Reshaping a minibinder for a Methanocella PspA-associated domain

The surface this binder covers on the PspA-associated domain-containing protein from Methanocella is a patchwork of strands, loops and helices, with hydrophobic side chains lying among charged ones. The binder is an 84-residue helical miniprotein that meets it mainly through its third and fourth helices.

The target sequence is: MIIRIMNENQYIVPSLYYDDINRLDNEIVKLIAKGDREGFKEKYGELIALVRKNGVPMDVKTLKESDLIIPPADLTFEEAQKIFTGEGLIPG

The starting binder is: MSLEERFEKVAKKAFKALDKGDKKEIKKLFKQEKEIADELKKQLSESDKLNLKATEFEAEANLTDPRVQKAYILHVLKLFKKQQ

Backbone model:
Amino acid sequence: MIIRIMNENQYIVPSLYYDDINRLDNEIVKLIAKGDREGFKEKYGELIALVRKNGVPMDVKTLKESDLIIPPADLTFEEAQKIFTGEGLIPG
Amino acid sequence: MSLEERFEKVAKKAFKALDKGDKKEIKKLFKQEKEIADELKKQLSESDKLNLKATEFEAEANLTDPRVQKAYILHVLKLFKKQQ
């Protein structure tokens, strides 16, 4: 399966990691909802590391749609809250 | 109104449309986002332009995915702040 880490690369990752990735994603969503900054940092780092370690990077000149799209590896907790909490992007 | 202010207004509406799942409005607002982002690309380094194009490609292919759409919007906003 093709996984993009935004602002980094696309990776070809063996499909056997799909359930692990989905489990990590669900945990990350829960940690964000709880306001657990340290837990988020740990679990998001685990997700990124899993893709980098087990994926083969694709040629950056290739335009292919990804099967999964992960926000940037340097995503801050505050940015993650905006993506996953529905909080307004521009304070009013 | 500045290009950044125009994008911020569109982004606010886009977050609302994404939260509601309003597919017609999401598609309409994405066109406006892309028009503004195309103008921004004229000011970017080649590296920043390539990275934004890749994110925009994924956003265009995934119009109904709120995470991808919100990440695209945040990417553009970050680039506007970088230009200051």
């Amino acid at each position: 399966m093709i996984i993009r880490i935004m602002n980094e690369n696309q990776y070809i990752v063996p499909s056997l990691y799909y359930d692990d990735i989905n489990r990590l994603d669900n945990e990350i969503v829960k940690l964000i909802a709880k306001g657990d900054r340290e837990g988020f940092k740990e679990k998001y780092g685990e997700l990124i590391a899993l893709v980098r370690k087990n994926g083969v990077p694709m040629d950056v000149k290739t335009l292919k749609e990804s099967d999964l799209i992960i926000p940037p590896a340097d995503l801050t907790f505050e940015e993650a809250q905006k993506i996953f909490t529905g909080e307004g992007l521009i304070p009013g | 109104m500045s290009l950044e202010e125009r994008f911020e207004k569109v982004a606010k509406k886009a977050f609302k449309a994404l939260d509601k799942g309003d597919k017609k409005e999401i598609k309409k607002l994405f066109k406006q986002e892309k028009e503004i982002a195309d103008e921004l690309k004229k000011q970017l380094s080649e590296s920043d332009k390539l990275n934004l194009k890749a994110t925009e490609f994924e956003a265009e292919a995934n119009l109904t995915d709120p995470r991808v759409q919100k990440a695209y919007i945040l990417h553009v906003l970050k680039l506007f702040k970088k230009q200051q």

All structures and binding changes here come from a prediction model, not from lab measurements. Each mutant is built on the best design so far, the current lead, and compared with it. Mutated positions always belong to the binder.

What happens with E to H at position 8 and R to W at position 67? The mutant is predicted to bind worse. Position 8, in helix 1, makes no lasting contact either way. In helix 4, R67 forms a salt bridge with the target's D25. Tryptophan gives that up, adding a hydrogen bond to the target's I69 backbone and contact with P71 and L89, apparently without enough return.

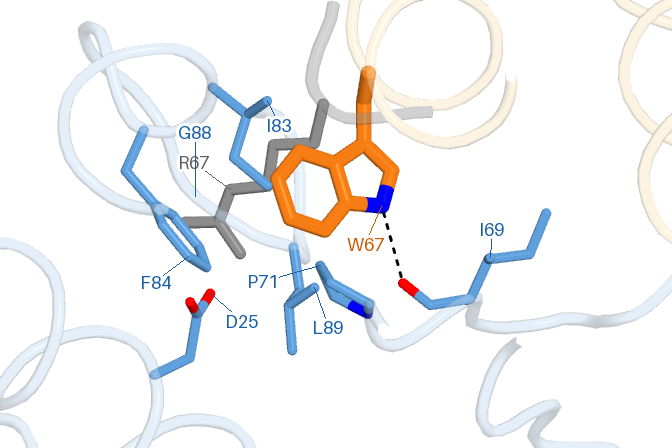
R to W at position 67 near the target's D25, I69, P71 and L89, with the old side chain gray, the new one orange and target residues blue. Each close-up shows one of several predicted models, with close polar atoms joined by dashes; a bond that most other predictions lack is treated as absent in the text.

How about K to R at position 78, in helix 4? This comes out ahead in the prediction and becomes the current lead. Lysine pairs only with the target's E79. Arginine keeps that salt bridge, pairs with D74 too, hydrogen bonds to the D74 backbone and rests against P72. Its broad guanidinium group seems well suited to spanning this acidic patch.

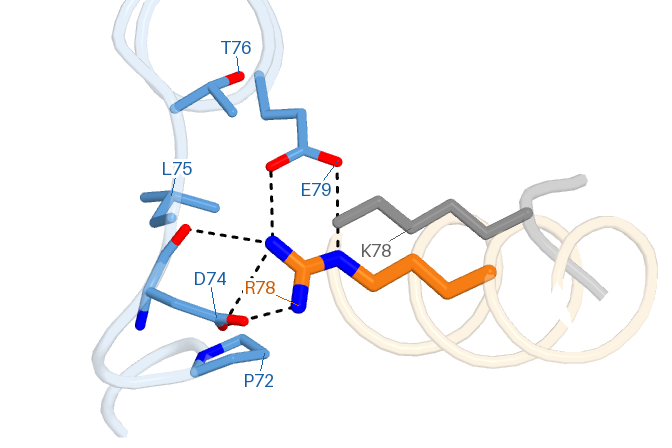
K to R at position 78, with the target's P72, D74 and E79.

What do N to H at position 51 and A to I at position 71 bring? The pair is predicted to bind better, and both mutations carry forward. In helix 3, histidine stays against the target's N7 but moves its hydrogen bond to the E8 backbone. In helix 4, alanine reaches only the target's M6, while isoleucine also meets I69, P71 and I83. Filling that hydrophobic hollow plausibly helps, though the credit cannot be divided.

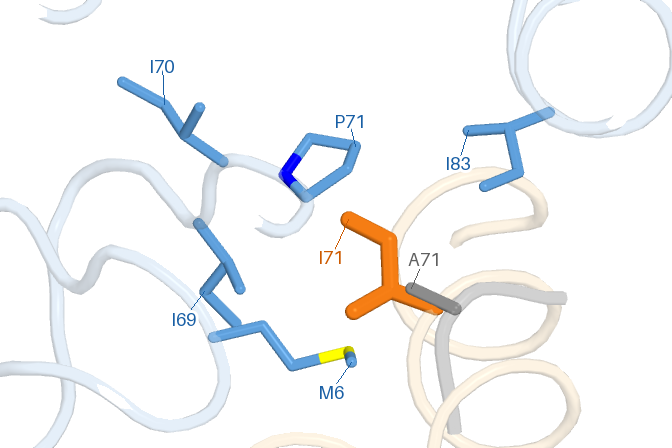
A to I at position 71, among the target's M6, I69, P71 and I83.

What about N to Q at position 62 with H to Q at position 75? The mutant comes out behind in the prediction. Loop position 62 only grazes the target in either form. H75, in helix 4, lies against the target's M6 and N7, and glutamine hardly reaches them, so the ring's fit may be what is missed.

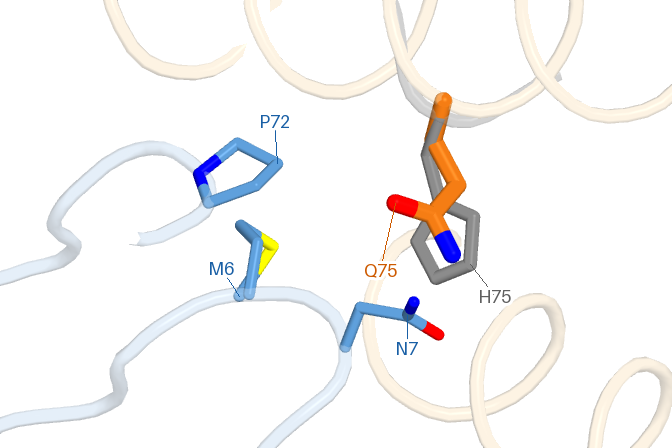
H to Q at position 75, beside the target's M6 and N7.

How does helix 3 take A to I at position 54 and E to Q at position 58? It is predicted to bind worse. Isoleucine gains contact with the target's R4, V60 and L63, where alanine only brushes R4. Neutral glutamine, however, loses glutamate's salt bridge to R4 and its hydrogen bond to the S66 side chain, a likely cost.

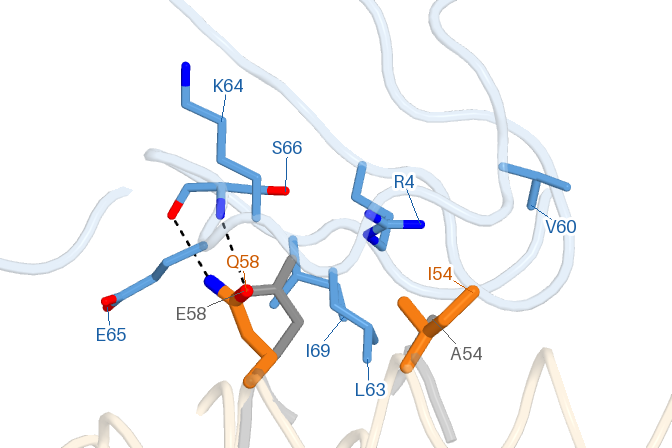
A to I at position 54 and E to Q at position 58, near the target's R4, V60, L63 and S66.

What follows from K to L at position 70 and R to K at position 78? The mutant falls far behind in the prediction. In helix 4, leucine keeps K70's contact with the target's I83 but cannot hydrogen bond to T85 or the K82 backbone. Lysine at 78 retains the salt bridges yet loses the target's P72 and the D74 backbone bond. Either loss could matter.

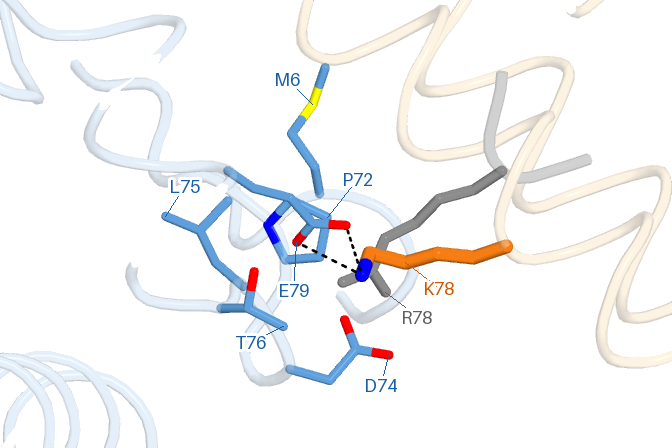
R to K at position 78, with the target's P72, D74 and E79.

And F to D at position 15 with R to Y at position 67? Predicted binding is about unchanged, so the current lead stays. In helix 1, aspartate swaps a faint touch on the target's K82 for a hydrogen bond to the L89 backbone. Tyrosine drops the D25 salt bridge, keeps the target's I83 and F84, and bonds to the I69 backbone. That salt bridge looks replaceable, at least in this pairing.

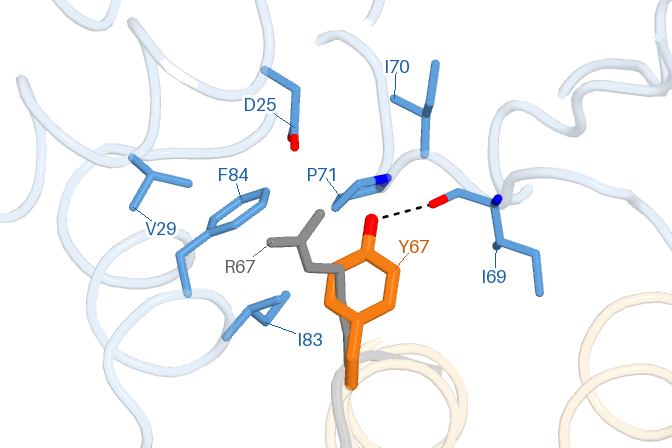
R to Y at position 67, near the target's D25, I69, I83 and F84.

What if R to I at position 67 accompanies R to H at position 78? The mutant is predicted to bind far worse. The model cannot place it reliably, so its contacts are unknown. Removing the arginines that pair with the target's D25, D74 and E79 is a plausible cause.

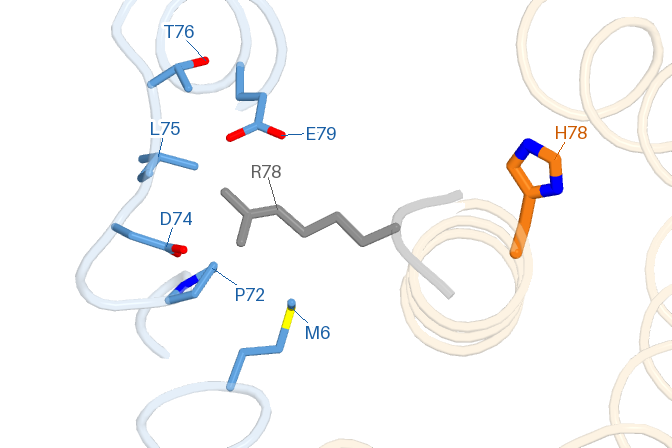
R to H at position 78, superimposed on the current lead's pose near the target's P72, D74 and E79.

How do Q to P at position 69 and I to L at position 71 fare? They come out behind in the prediction. Position 69 has no stable target contact, and leucine meets the same hollow as isoleucine. Nearby, the binder's K70 loses its backbone bond to the target's K82. Proline may disturb helix 4, but leucine's different shape could also contribute.

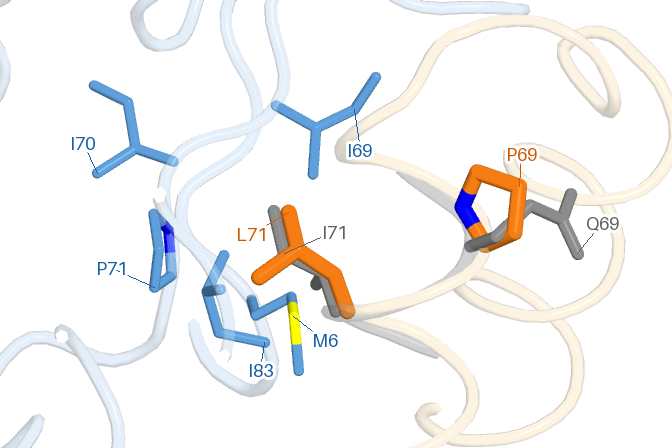
Q to P at position 69 and I to L at position 71, by the target's M6, I69, P71 and I83.

What comes of A to L at position 54 and H to R at position 75? This pair is predicted to bind much worse. Leucine only skims the target's R4, V60 and L63. Arginine hydrogen bonds to the target's N7 but gives up histidine's contact with M6. The binder's I71 and L74 also lose contacts, suggesting that the longer side chains unsettle the fit.

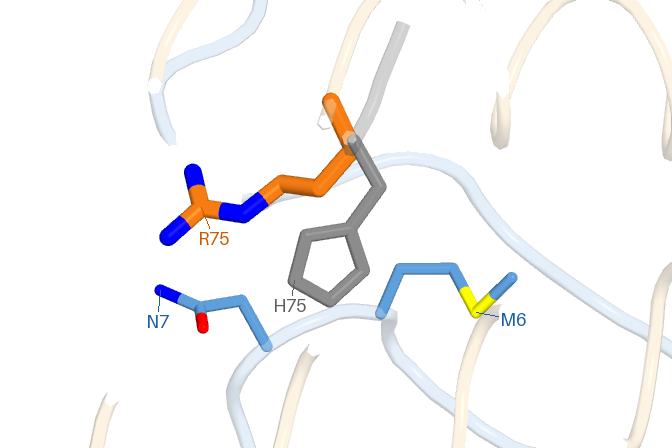
H to R at position 75, beside the target's M6 and N7.

What is the effect of A to S at position 54 and L to N at position 74? The prediction puts the mutant behind. Serine, like alanine, just brushes the target's R4. In helix 4, L74 touches the target's M6, P72, E79 and I83. Asparagine adds a hydrogen bond to E79 but leaves M6 and P72, probably a poor exchange on a largely nonpolar surface.

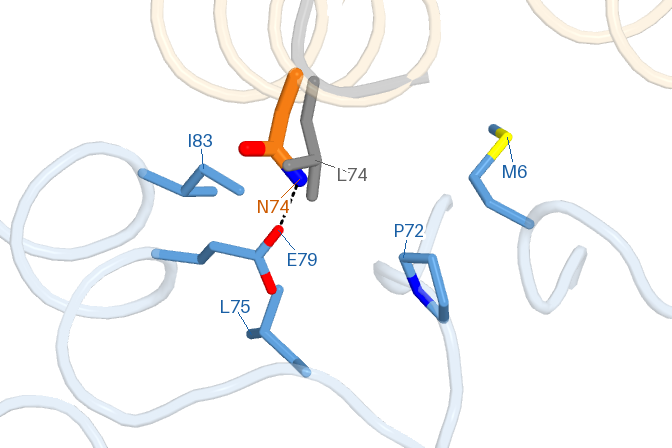
L to N at position 74, with the target's M6, P72, E79 and I83.

How about E to K at position 58 and R to A at position 67? The result is predicted to bind worse. With its charge reversed, position 58 abandons the target's R4 and pairs with E65. Alanine at 67 loses the target's D25, I83 and F84, touching only L89. The new salt bridge seemingly cannot cover these losses.

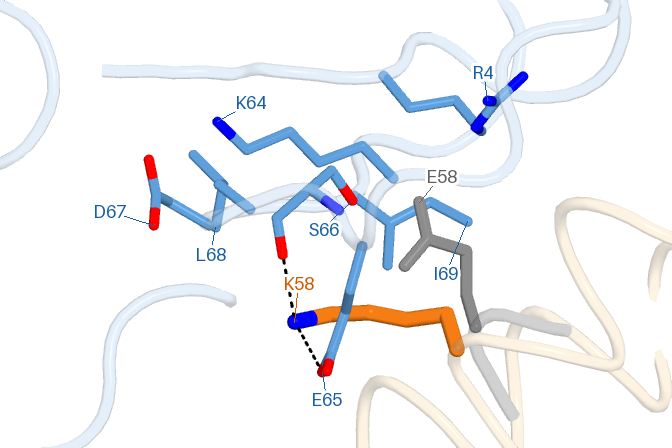
E to K at position 58, near the target's R4, E65 and S66.

What about L to I at position 18 with R to K at position 78? The mutant comes out far behind in the prediction. Position 18, in helix 1, stays off the target. Lysine keeps the target's P72 and the salt bridges, but again lacks the D74 backbone bond. An effect within helix 1 remains possible, yet the pattern suggests that charge alone cannot replace arginine.

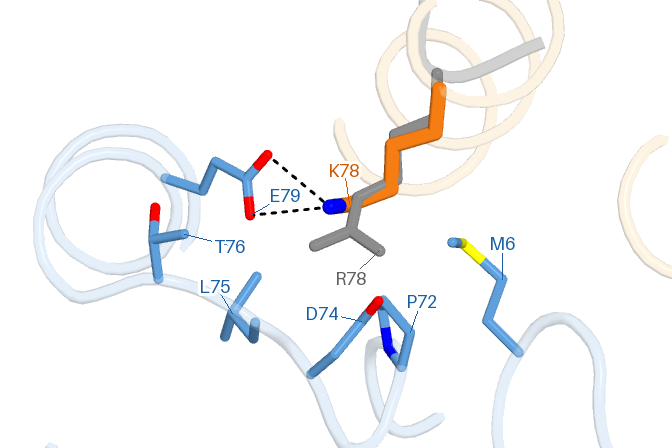
R to K at position 78, shown against the target's P72, D74 and E79.

Where do A to S at position 54 and I to V at position 71 lead? To a mutant predicted to bind worse. Serine now hydrogen bonds to the target's R4, but valine, a carbon shorter than isoleucine, no longer reaches I83. The hollow may be left underfilled.

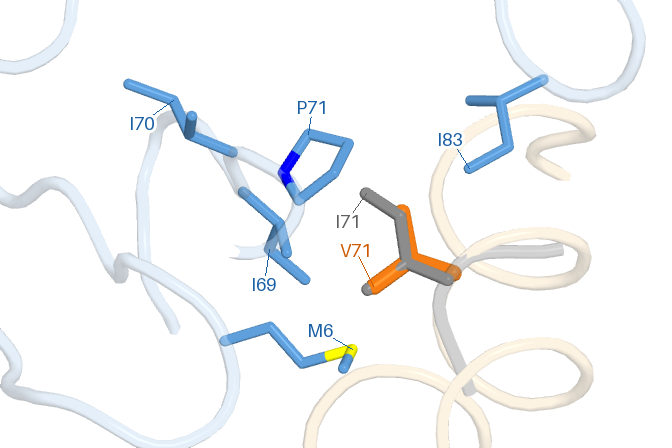
I to V at position 71, among the target's M6, I69, P71 and I83.

What do H to Y at position 51 and R to S at position 78 do? They land far behind in the prediction. Tyrosine lies against the target's N7, E8 and V60 but loses the E8 backbone bond. Serine is too short to keep any of arginine's contacts, likely the heavier loss.

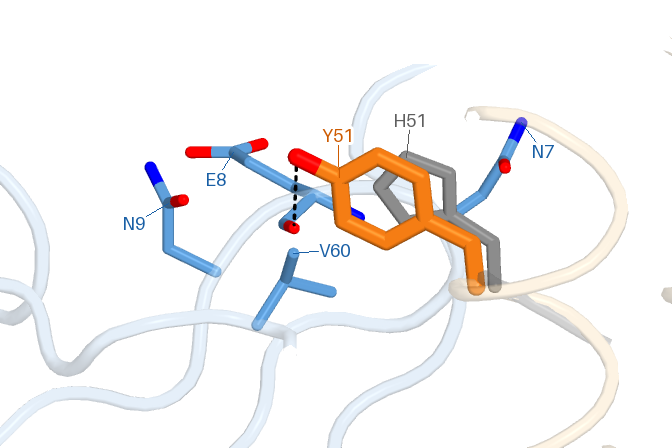
H to Y at position 51, near the target's N7, E8 and V60.

And K to L at position 70 with L to V at position 74? This mutant is predicted to bind far worse. Leucine again forfeits the hydrogen bonds to the target's K82 and T85, while valine keeps only E79, losing M6, P72 and I83. Both mutations appear to loosen helix 4's hold.

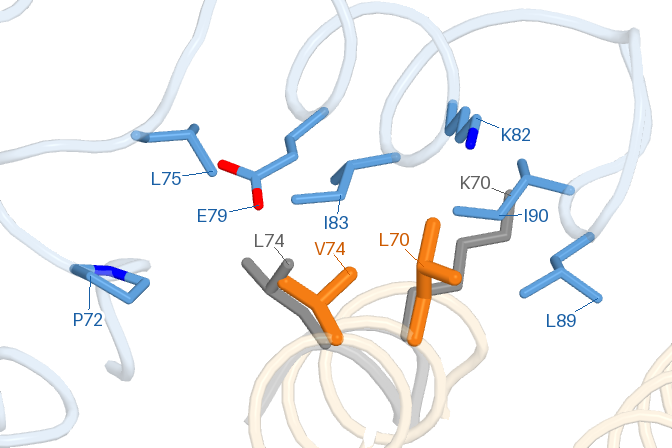
K to L at position 70 and L to V at position 74, by the target's P72, E79, K82 and I83.

What happens with I to V at position 26 and T to A at position 55? The pair comes out ahead in the prediction and becomes the current lead. Position 26, in helix 2, stays clear of the target, and position 55, in helix 3, only grazes the target's M6 before and after. The binder's L74 even loses the target's P72, so the contacts do not explain the gain.

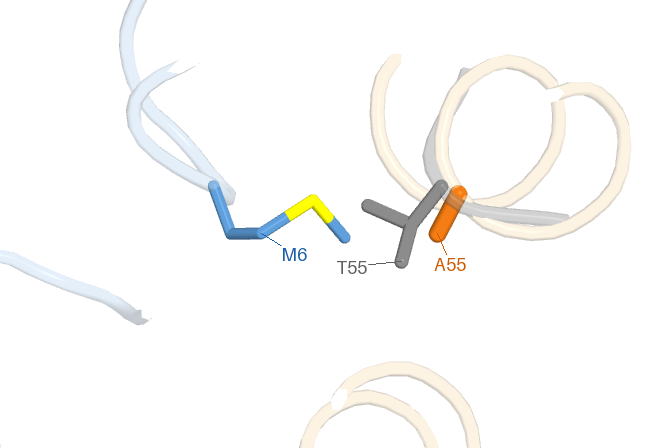
T to A at position 55, beside the target's M6.

How do F to M at position 57 and A to N at position 61 compare? They come out about level in the prediction and are not kept. In helix 3, methionine holds phenylalanine's contacts with the target's L63 and K64 but loses E65, while asparagine adds a hydrogen bond to E65. The changes may offset each other.

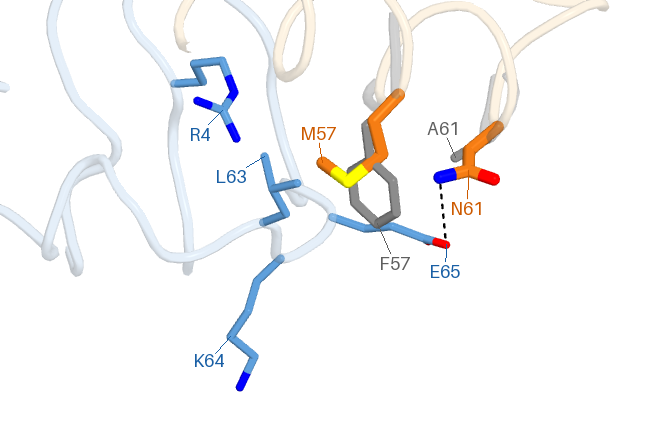
F to M at position 57 and A to N at position 61, along the target's L63, K64 and E65.

The best design combines I to V at position 26, N to H at position 51, T to A at position 55, A to I at position 71 and K to R at position 78. It is predicted to bind far better than the start, with a confidently modelled interface.

Its sequence is: MSLEERFEKVAKKAFKALDKGDKKEVKKLFKQEKEIADELKKQLSESDKLHLKAAEFEAEANLTDPRVQKIYILHVLRLFKKQQ

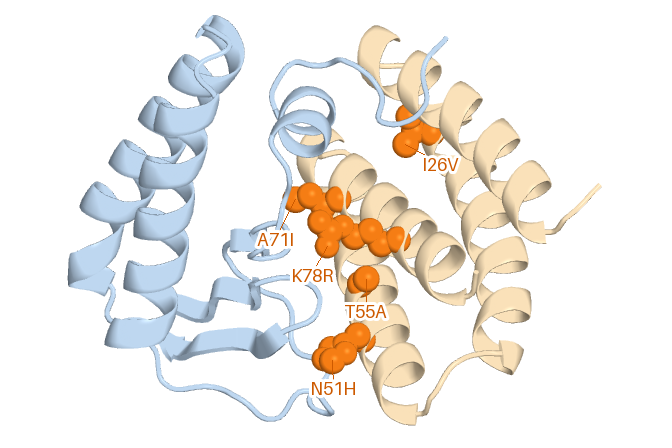
The final complex, with the target pale blue, the binder pale orange and side chains that differ from the start as orange spheres.

So what does this target want? The predictions favor arginine at binder position 78, spanning the target's D74 and E79, the only choice tested alone. They favor isoleucine at 71 and leucine at 74 over the hydrophobic surface around the target's M6 and I83, glutamate at 58 facing R4 and S66, and histidines at 51 and 75 beside N7. Lysine suits 70, next to the target's I83, and a large side chain suits 57, along L63 and K64. Position 67 takes arginine, or perhaps tyrosine, against the target's F84.

Though paired mutations blur the blame, the predictions argue against replacing the binder's R78, shrinking 71 or 74, removing the negative charge at 58, putting leucine at 70, enlarging alanine 54 or placing proline in helix 4.